# Fitting an antibody to a DUF4214 domain

The surface this antibody Fv covers is mostly helical, with nonpolar and aromatic side chains flanked by charged loop residues. It belongs to a DUF4214 domain-containing protein from Oscillatoriales. Every structure and every effect on binding here is computed, and none is measured.

Target: MNPEATQRLQESIQKTLSTHAKSDKSYLWMAYWVIFEREADADGLEGWLNDIKSGLSRADVIKKMVESSEFKKRLSDVTS

Starting antibody: VH: EVQLVQSGAEVKKPGASVKVSCKASGYTSDFTFVYWVRQAPGQGLEWIGEIFPVDETTNFNEKFKSRATLTVDTSTSTAYLELSSLRSEDTAVYYCARGLRWAYWGQGTLVTVSS VL: DIQMTQSPSSLSASVGDRVTITCKASQNVFFYLAWFQQKPGKAPKGLIYSANTLQSGVPSRFSGSGSGTDFTLTISSLQPEDFATYYCQQYLSGPYTFGQGTKVEIK

This is the structural model for those sequences.
Amino acid sequence: MNPEATQRLQESIQKTLSTHAKSDKSYLWMAYWVIFEREADADGLEGWLNDIKSGLSRADVIKKMVESSEFKKRLSDVTS
Amino acid sequence: EVQLVQSGAEVKKPGASVKVSCKASGYTSDFTFVYWVRQAPGQGLEWIGEIFPVDETTNFNEKFKSRATLTVDTSTSTAYLELSSLRSEDTAVYYCARGLRWAYWGQGTLVTVSS
Amino acid sequence: DIQMTQSPSSLSASVGDRVTITCKASQNVFFYLAWFQQKPGKAPKGLIYSANTLQSGVPSRFSGSGSGTDFTLTISSLQPEDFATYYCQQYLSGPYTFGQGTKVEIK
Repeated sequence: MNPEATQRLQESIQKTLSTHAKSDKSYLWMAYWVIFEREADADGLEGWLNDIKSGLSRADVIKKMVESSEFKKRLSDVTS
Repeated sequence: EVQLVQSGAEVKKPGASVKVSCKASGYTSDFTFVYWVRQAPGQGLEWIGEIFPVDETTNFNEKFKSRATLTVDTSTSTAYLELSSLRSEDTAVYYCARGLRWAYWGQGTLVTVSS
Repeated sequence: DIQMTQSPSSLSASVGDRVTITCKASQNVFFYLAWFQQKPGKAPKGLIYSANTLQSGVPSRFSGSGSGTDFTLTISSLQPEDFATYYCQQYLSGPYTFGQGTKVEIK
């Protein structure tokens, strides 16, 4: 997927994930459902929460999720 | 196994409001969206909006945003759609859905709006 | 808003036929596409999500393909219980939108 398509996907997902999420935990649960179509696992959730505490923005989380090996594998499985 | 049971059919006059309930039986996670969709007679499906029960974050189809209210009562596992300022074109079957990729659907609630 | 256009609007087919329904999105929806089956008087039932992943309990004669803007639902060998209307839906961006439906009638 080219960088322009990746950015459009990231922006679309971020628009879908309301800025009204009351907590980072809720935001991450919604991101897992939208991006990976599964529940957040405890280890993954803890890791992302620590990253956000260390300064990673919610937008950067979305970017990293759509660039992740899990997402790339899902996209590859669909396009093959 | 999850079942979604909706409240019964309603007949309303133009300008009134309606509140449809959607009760989940069986285990459902509060970390999944509750979706609301409607289907006018002989027509296709139209997404109304969604609510995330944990913090009640909502997303709406702009068409309904000014008239629709979505709420949840997590203690009873029940979601609610309230639609106000009803018009005849709001006559439809209203569905709730939950779970991974809309896996569970309620049976539908017919709302008839007539003068 | 992302428009979803299905083709054909209706079709008639015999038991055993291969049936193909197409869905076109007005914008790239990547793999965020679902297919639903609806029988008269019943709620929709999910068949496929993520473009090509079967919902649990859905017979293997149903398959989905495509990505981006062009998607296909295929029933490899039509059965009498497959008489229904089929809808595609994008769920990438709100408002989530459905195709207008394809009615499949058994000859």

Numbering runs sequentially along each chain. At the start, the heavy chain covers target Trp29, Met30, Trp33 and the loop at Lys22. The light chain covers the first helix and the stretch from Phe71 to Val78, and both chains reach target Glu37. Each mutant is made from the baseline, the best design so far, and compared with it.

## 1. Heavy-chain position 54

What affinity change is expected from heavy-chain Val54Phe?

Prediction: None to speak of. Valine only grazes target Ser26, whereas the larger ring rests against target Lys25. Meanwhile heavy-chain Phe52 loses target Met30, so the gains and losses may cancel. Valine stays.

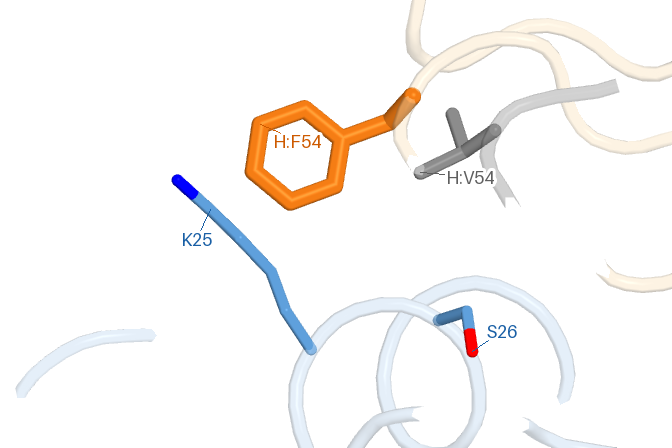
Heavy-chain Val54Phe beside target Lys25 and Ser26, with the old side chain gray, the new one orange and target residues blue. Throughout, dashed lines are the polar contacts of just the one model drawn; the description keeps to bonds found in a majority of the models.

## 2. Light-chain position 49

Weaker or stronger: the binder with light-chain Tyr49His?

Prediction: Neither. Both rings merely brush target Glu37 from this framework position, which probably leaves little to gain or lose. The baseline stands.

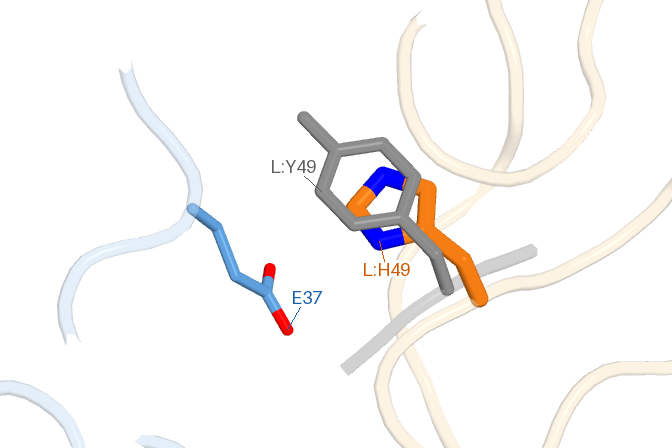
Light-chain Tyr49His beside target Glu37.

## 3. Light-chain positions 49 and 52

Where does light-chain Tyr49Phe/Asn52Arg stand against the baseline?

Prediction: Level with it. Phenylalanine remains marginal to target Glu37. In CDR-L2, asparagine lies against target Val78, while the longer arginine also reaches Ser80 and hydrogen-bonds to both backbones. Bonds at a chain end may be worth little, and heavy-chain Asp55 loses target Lys22. Neither change is kept.

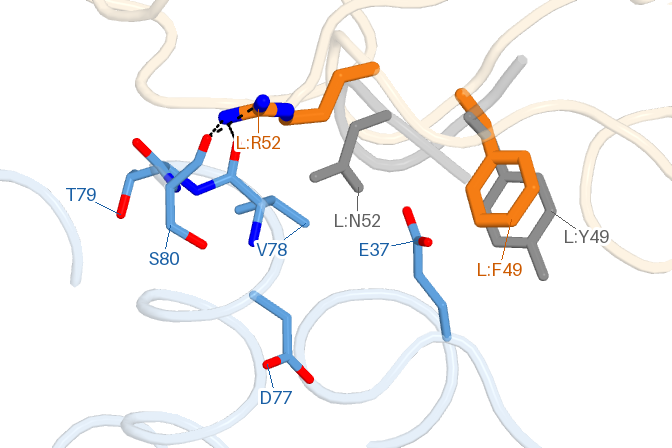
Light-chain Tyr49Phe/Asn52Arg with target Glu37 and Asp77 through Ser80.

## 4. Light-chain position 31

Is the light-chain Phe31Ile mutant a weaker or stronger partner?

Prediction: Apparently neither. This CDR-L1 phenylalanine touches target Phe71, Arg74, Leu75 and Val78, and isoleucine retains only the last two. Covering that aliphatic pair seems sufficient. The baseline is unchanged.

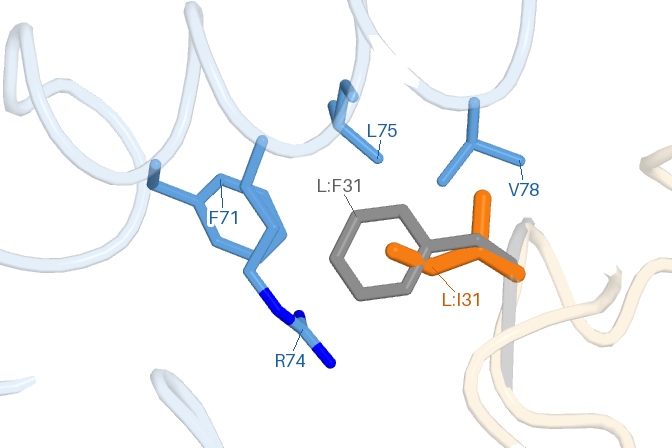
Light-chain Phe31Ile with target Phe71, Arg74, Leu75 and Val78.

## 5. Heavy-chain position 55

How should heavy-chain Asp55Glu affect affinity?

Prediction: An increase. In CDR-H2, aspartate already hydrogen-bonds to target Ser26 and the Lys22 backbone. Glutamate keeps these bonds and adds both the side chain and backbone of target Ser23. Its extra methylene plausibly lets the same charge settle better among the loop's donors. Nearby, heavy-chain Phe33 and Glu50 gain target His20, although two backbone hydrogen bonds disappear elsewhere. This mutant becomes the baseline.

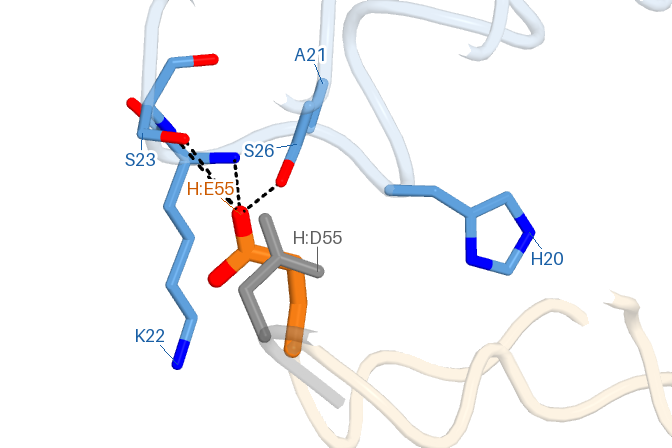
Heavy-chain Asp55Glu with target His20 through Ser23 and Ser26.

## 6. Heavy-chain position 52

Weaker or stronger with heavy-chain Phe52Gln?

Prediction: Neither. The CDR-H2 ring lies against target His20, Trp29 and Met30, while polar glutamine keeps only His20. We might expect a penalty for that lost packing, and the contacts do not explain its absence. Phenylalanine stays.

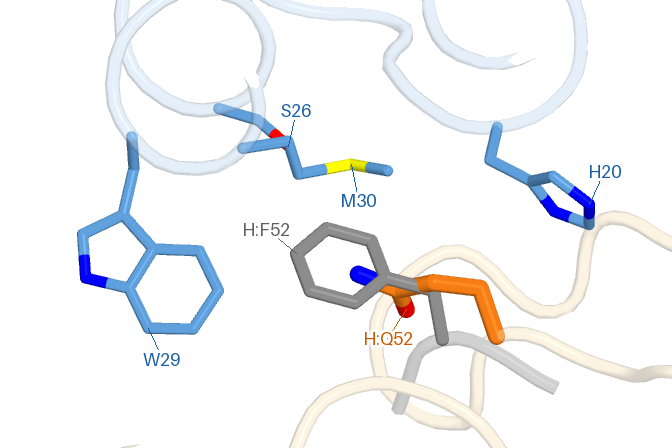
Heavy-chain Phe52Gln with target His20, Ser26, Trp29 and Met30.

## 7. Light-chain positions 31 and 93

Where does light-chain Phe31Ile/Ser93Val stand relative to the baseline?

Prediction: Ahead of it. Isoleucine again keeps target Leu75 and Val78, and valine in CDR-L3 skims target Ser12 just as serine does. Since Phe31Ile alone is neutral on the earlier baseline, valine or the combination may be responsible, but the contacts offer no clear reason. Both changes are carried forward.

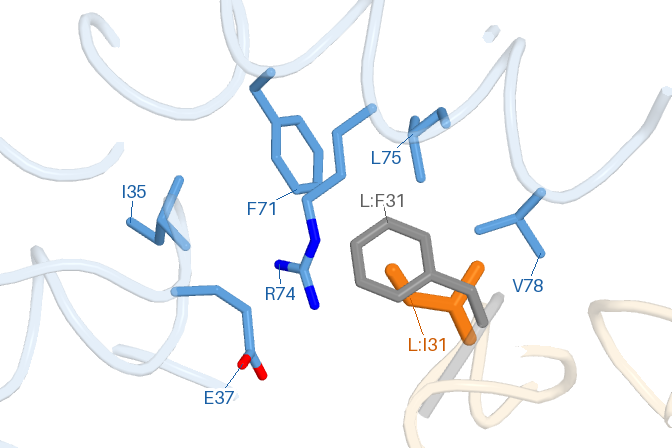
Light-chain Phe31Ile with target Ile35, Glu37, Phe71, Arg74, Leu75 and Val78.

## 8. Light-chain position 92

Does light-chain Leu92His make a weaker or stronger partner?

Prediction: Weaker, it appears. Both residues sit against target Ser12 from CDR-L3, and heavy-chain Thr57 loses its backbone hydrogen bond to target His20. A flat, polar ring may fit this helix face less well than leucine, which stays.

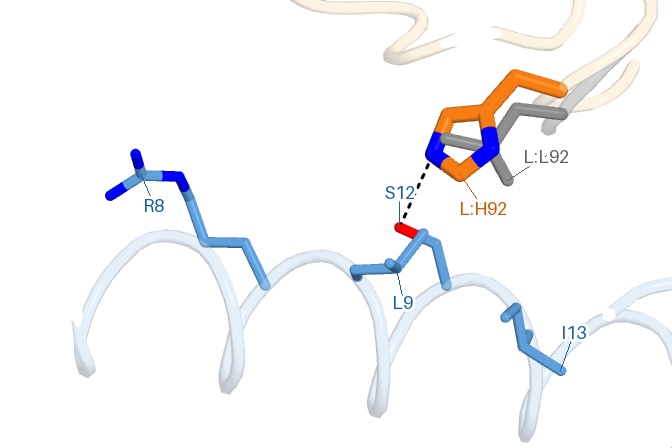
Light-chain Leu92His with target Arg8, Leu9, Ser12 and Ile13.

## 9. Light-chain position 92

What is the expected effect of light-chain Leu92Ile on affinity?

Prediction: A decrease. Isoleucine trades target Ser12 for Leu9, and light-chain Tyr32 loses its packing and hydrogen bond with target Val34. The two isomers are similarly hydrophobic, so shape probably matters: isoleucine branches closer to the backbone. We keep leucine.

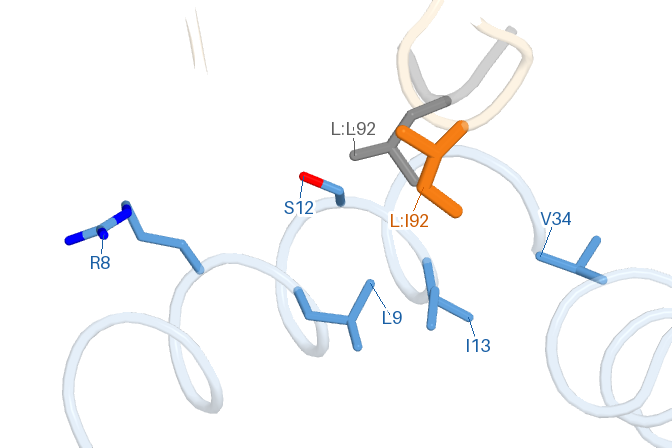
Light-chain Leu92Ile with target Arg8, Leu9, Ser12, Ile13 and Val34.

## 10. Heavy-chain positions 55 and 57

Weaker or stronger: the binder with heavy-chain Glu55Ile/Thr57Gln?

Prediction: Much weaker. Isoleucine leans on target Ser26 and Trp29 but cannot replace glutamate's hydrogen bonds to Ser23 and Ser26. Threonine forms several hydrogen bonds with target His20, of which glutamine keeps only the one to the target backbone. Dismantling this polar network is the likely cost, though we cannot divide it between the changes. Both are dropped.

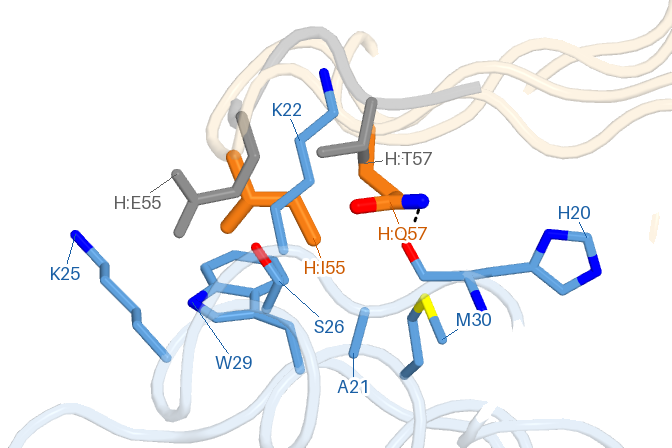
Heavy-chain Glu55Ile/Thr57Gln, with the old binder laid onto the new pose, near target His20, Lys22, Ser26, Trp29 and Met30.

## 11. Heavy-chain position 55 and light-chain position 32

Where does heavy-chain Glu55Gly/light-chain Tyr32Asn rank against the baseline?

Prediction: Far behind it. The model cannot place this mutant reliably, so its contacts are unknown. Glycine removes the carboxylate that engages target Ser23 and Ser26, and asparagine replaces a CDR-L1 tyrosine that covers target Val34 and bonds to its backbone. Either loss, or both, could be responsible. The baseline holds.

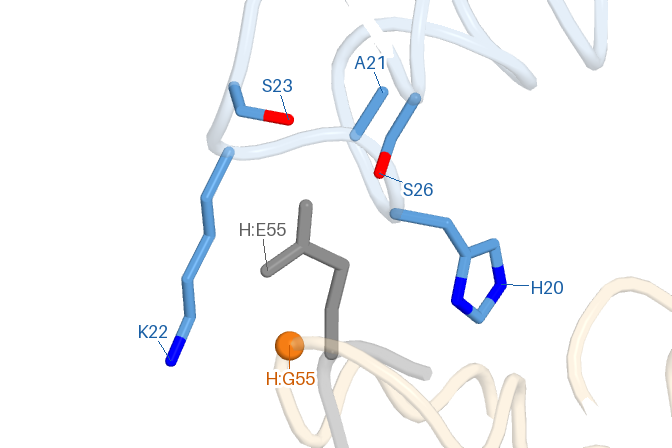
Heavy-chain Glu55Gly, laid onto the earlier design's pose, with target His20 through Ser23 and Ser26.

## 12. Light-chain position 92

Is the light-chain Leu92Tyr mutant a weaker or stronger partner?

Prediction: Weaker, it seems. Tyrosine keeps target Ser12, adds a hydrogen bond to it and reaches Leu9, so more contact need not mean a better design. Taken with histidine and isoleucine, this suggests a preference for leucine's particular shape. Leucine remains.

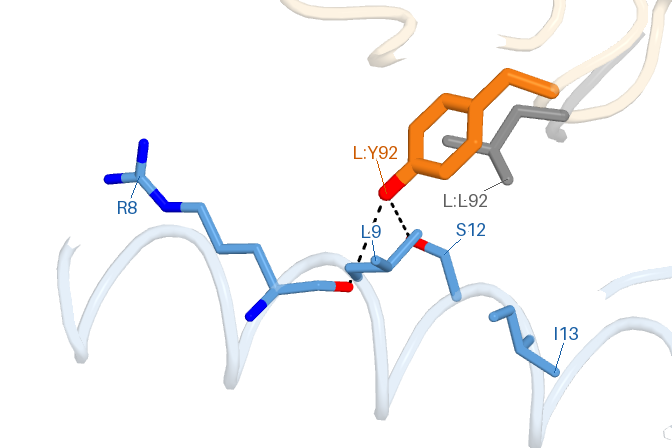
Light-chain Leu92Tyr with target Arg8, Leu9, Ser12 and Ile13.

## 13. Light-chain position 96

What affinity change do we expect from light-chain Tyr96Arg?

Prediction: A large increase. Both side chains only graze target Thr16 from CDR-L3, so direct contact does not explain it. The gains appear across the interface: heavy-chain Ser29 and Thr32 engage target Trp33, and heavy-chain Phe52 meets target Ser26. Position 96 typically lies where the antibody chains meet, so arginine may help seat the heavy-chain loops. This is the new baseline.

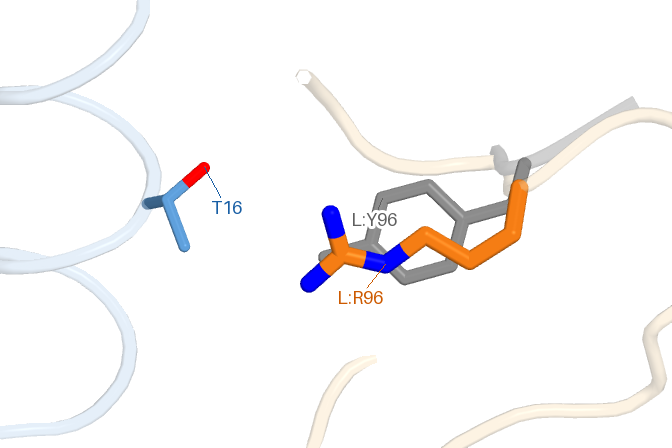
Light-chain Tyr96Arg beside target Thr16.

## 14. Light-chain position 53

Weaker or stronger with light-chain Thr53Ser?

Prediction: Neither. This CDR-L2 position makes no lasting contact with the target as either residue, so losing a methyl group probably matters little. Threonine stays.

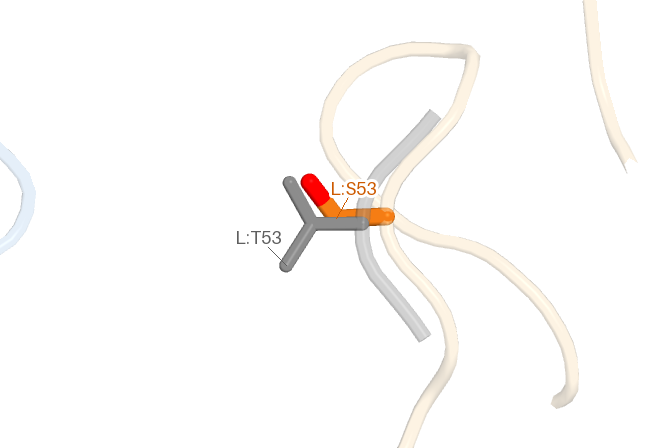
Light-chain Thr53Ser, with no target residue close enough to draw.

## 15. Heavy-chain position 100 and light-chain position 31

Where does heavy-chain Leu100Gly/light-chain Ile31Phe stand against the baseline?

Prediction: Behind it. Leucine in CDR-H3 covers target Trp33 and Val34, whereas glycine scarcely reaches Trp33. The restored phenylalanine regains target Phe71 and Arg74. Because position 31 tolerates either residue earlier, the missing leucine is the likelier cause, though it is not tested alone. Neither change is kept.

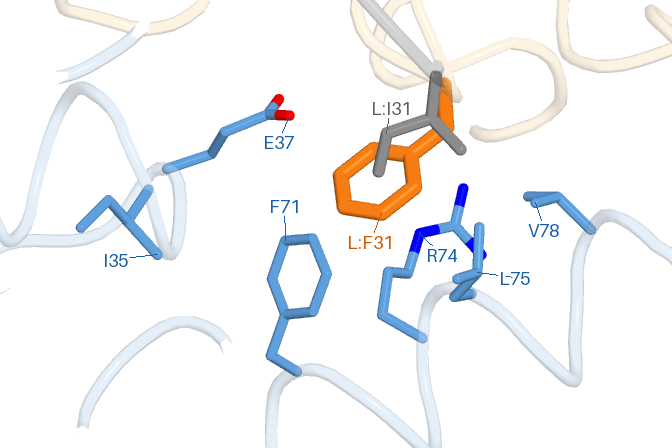
Light-chain Ile31Phe with target Ile35, Glu37, Phe71, Arg74, Leu75 and Val78.

## What does this target want?

The best design is mutant 13, which carries heavy-chain Asp55Glu and light-chain Phe31Ile/Ser93Val/Tyr96Arg. It has a confidently modelled interface and is predicted to bind far better than the start.

Final antibody: VH: EVQLVQSGAEVKKPGASVKVSCKASGYTSDFTFVYWVRQAPGQGLEWIGEIFPVEETTNFNEKFKSRATLTVDTSTSTAYLELSSLRSEDTAVYYCARGLRWAYWGQGTLVTVSS VL: DIQMTQSPSSLSASVGDRVTITCKASQNVFIYLAWFQQKPGKAPKGLIYSANTLQSGVPSRFSGSGSGTDFTLTISSLQPEDFATYYCQQYLVGPRTFGQGTKVEIK

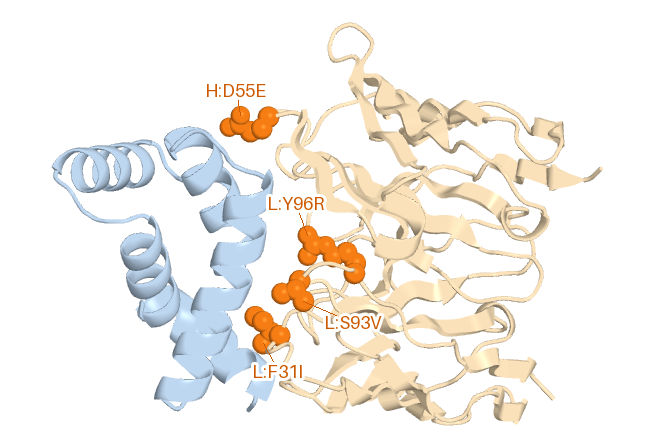
The final complex, with the target pale blue, the binder pale orange and side chains that differ from the start as orange spheres.

The predictions favor a polar network along target His20 through Ser26, with glutamate at heavy-chain 55 supported by heavy-chain Thr57 and Glu50. Over target Trp33 and Val34, they favor keeping the nonpolar bulk of heavy-chain Leu100 and light-chain Tyr32, although that evidence comes from paired changes. Target Glu37 retains hydrogen bonds from light-chain Ser50 and Tyr91.

In the light chain, the predictions favor leucine at 92, arginine at 96 despite its slight contact, and isoleucine at 31 together with valine at 93. Light-chain 49, 52 and 53 and heavy-chain 52 and 54 tolerate the substitutions tried, with no predicted gain. Avoid rings or isoleucine at light-chain 92, and be wary of stripping the hydrogen-bonding groups that face the target's Lys22 loop.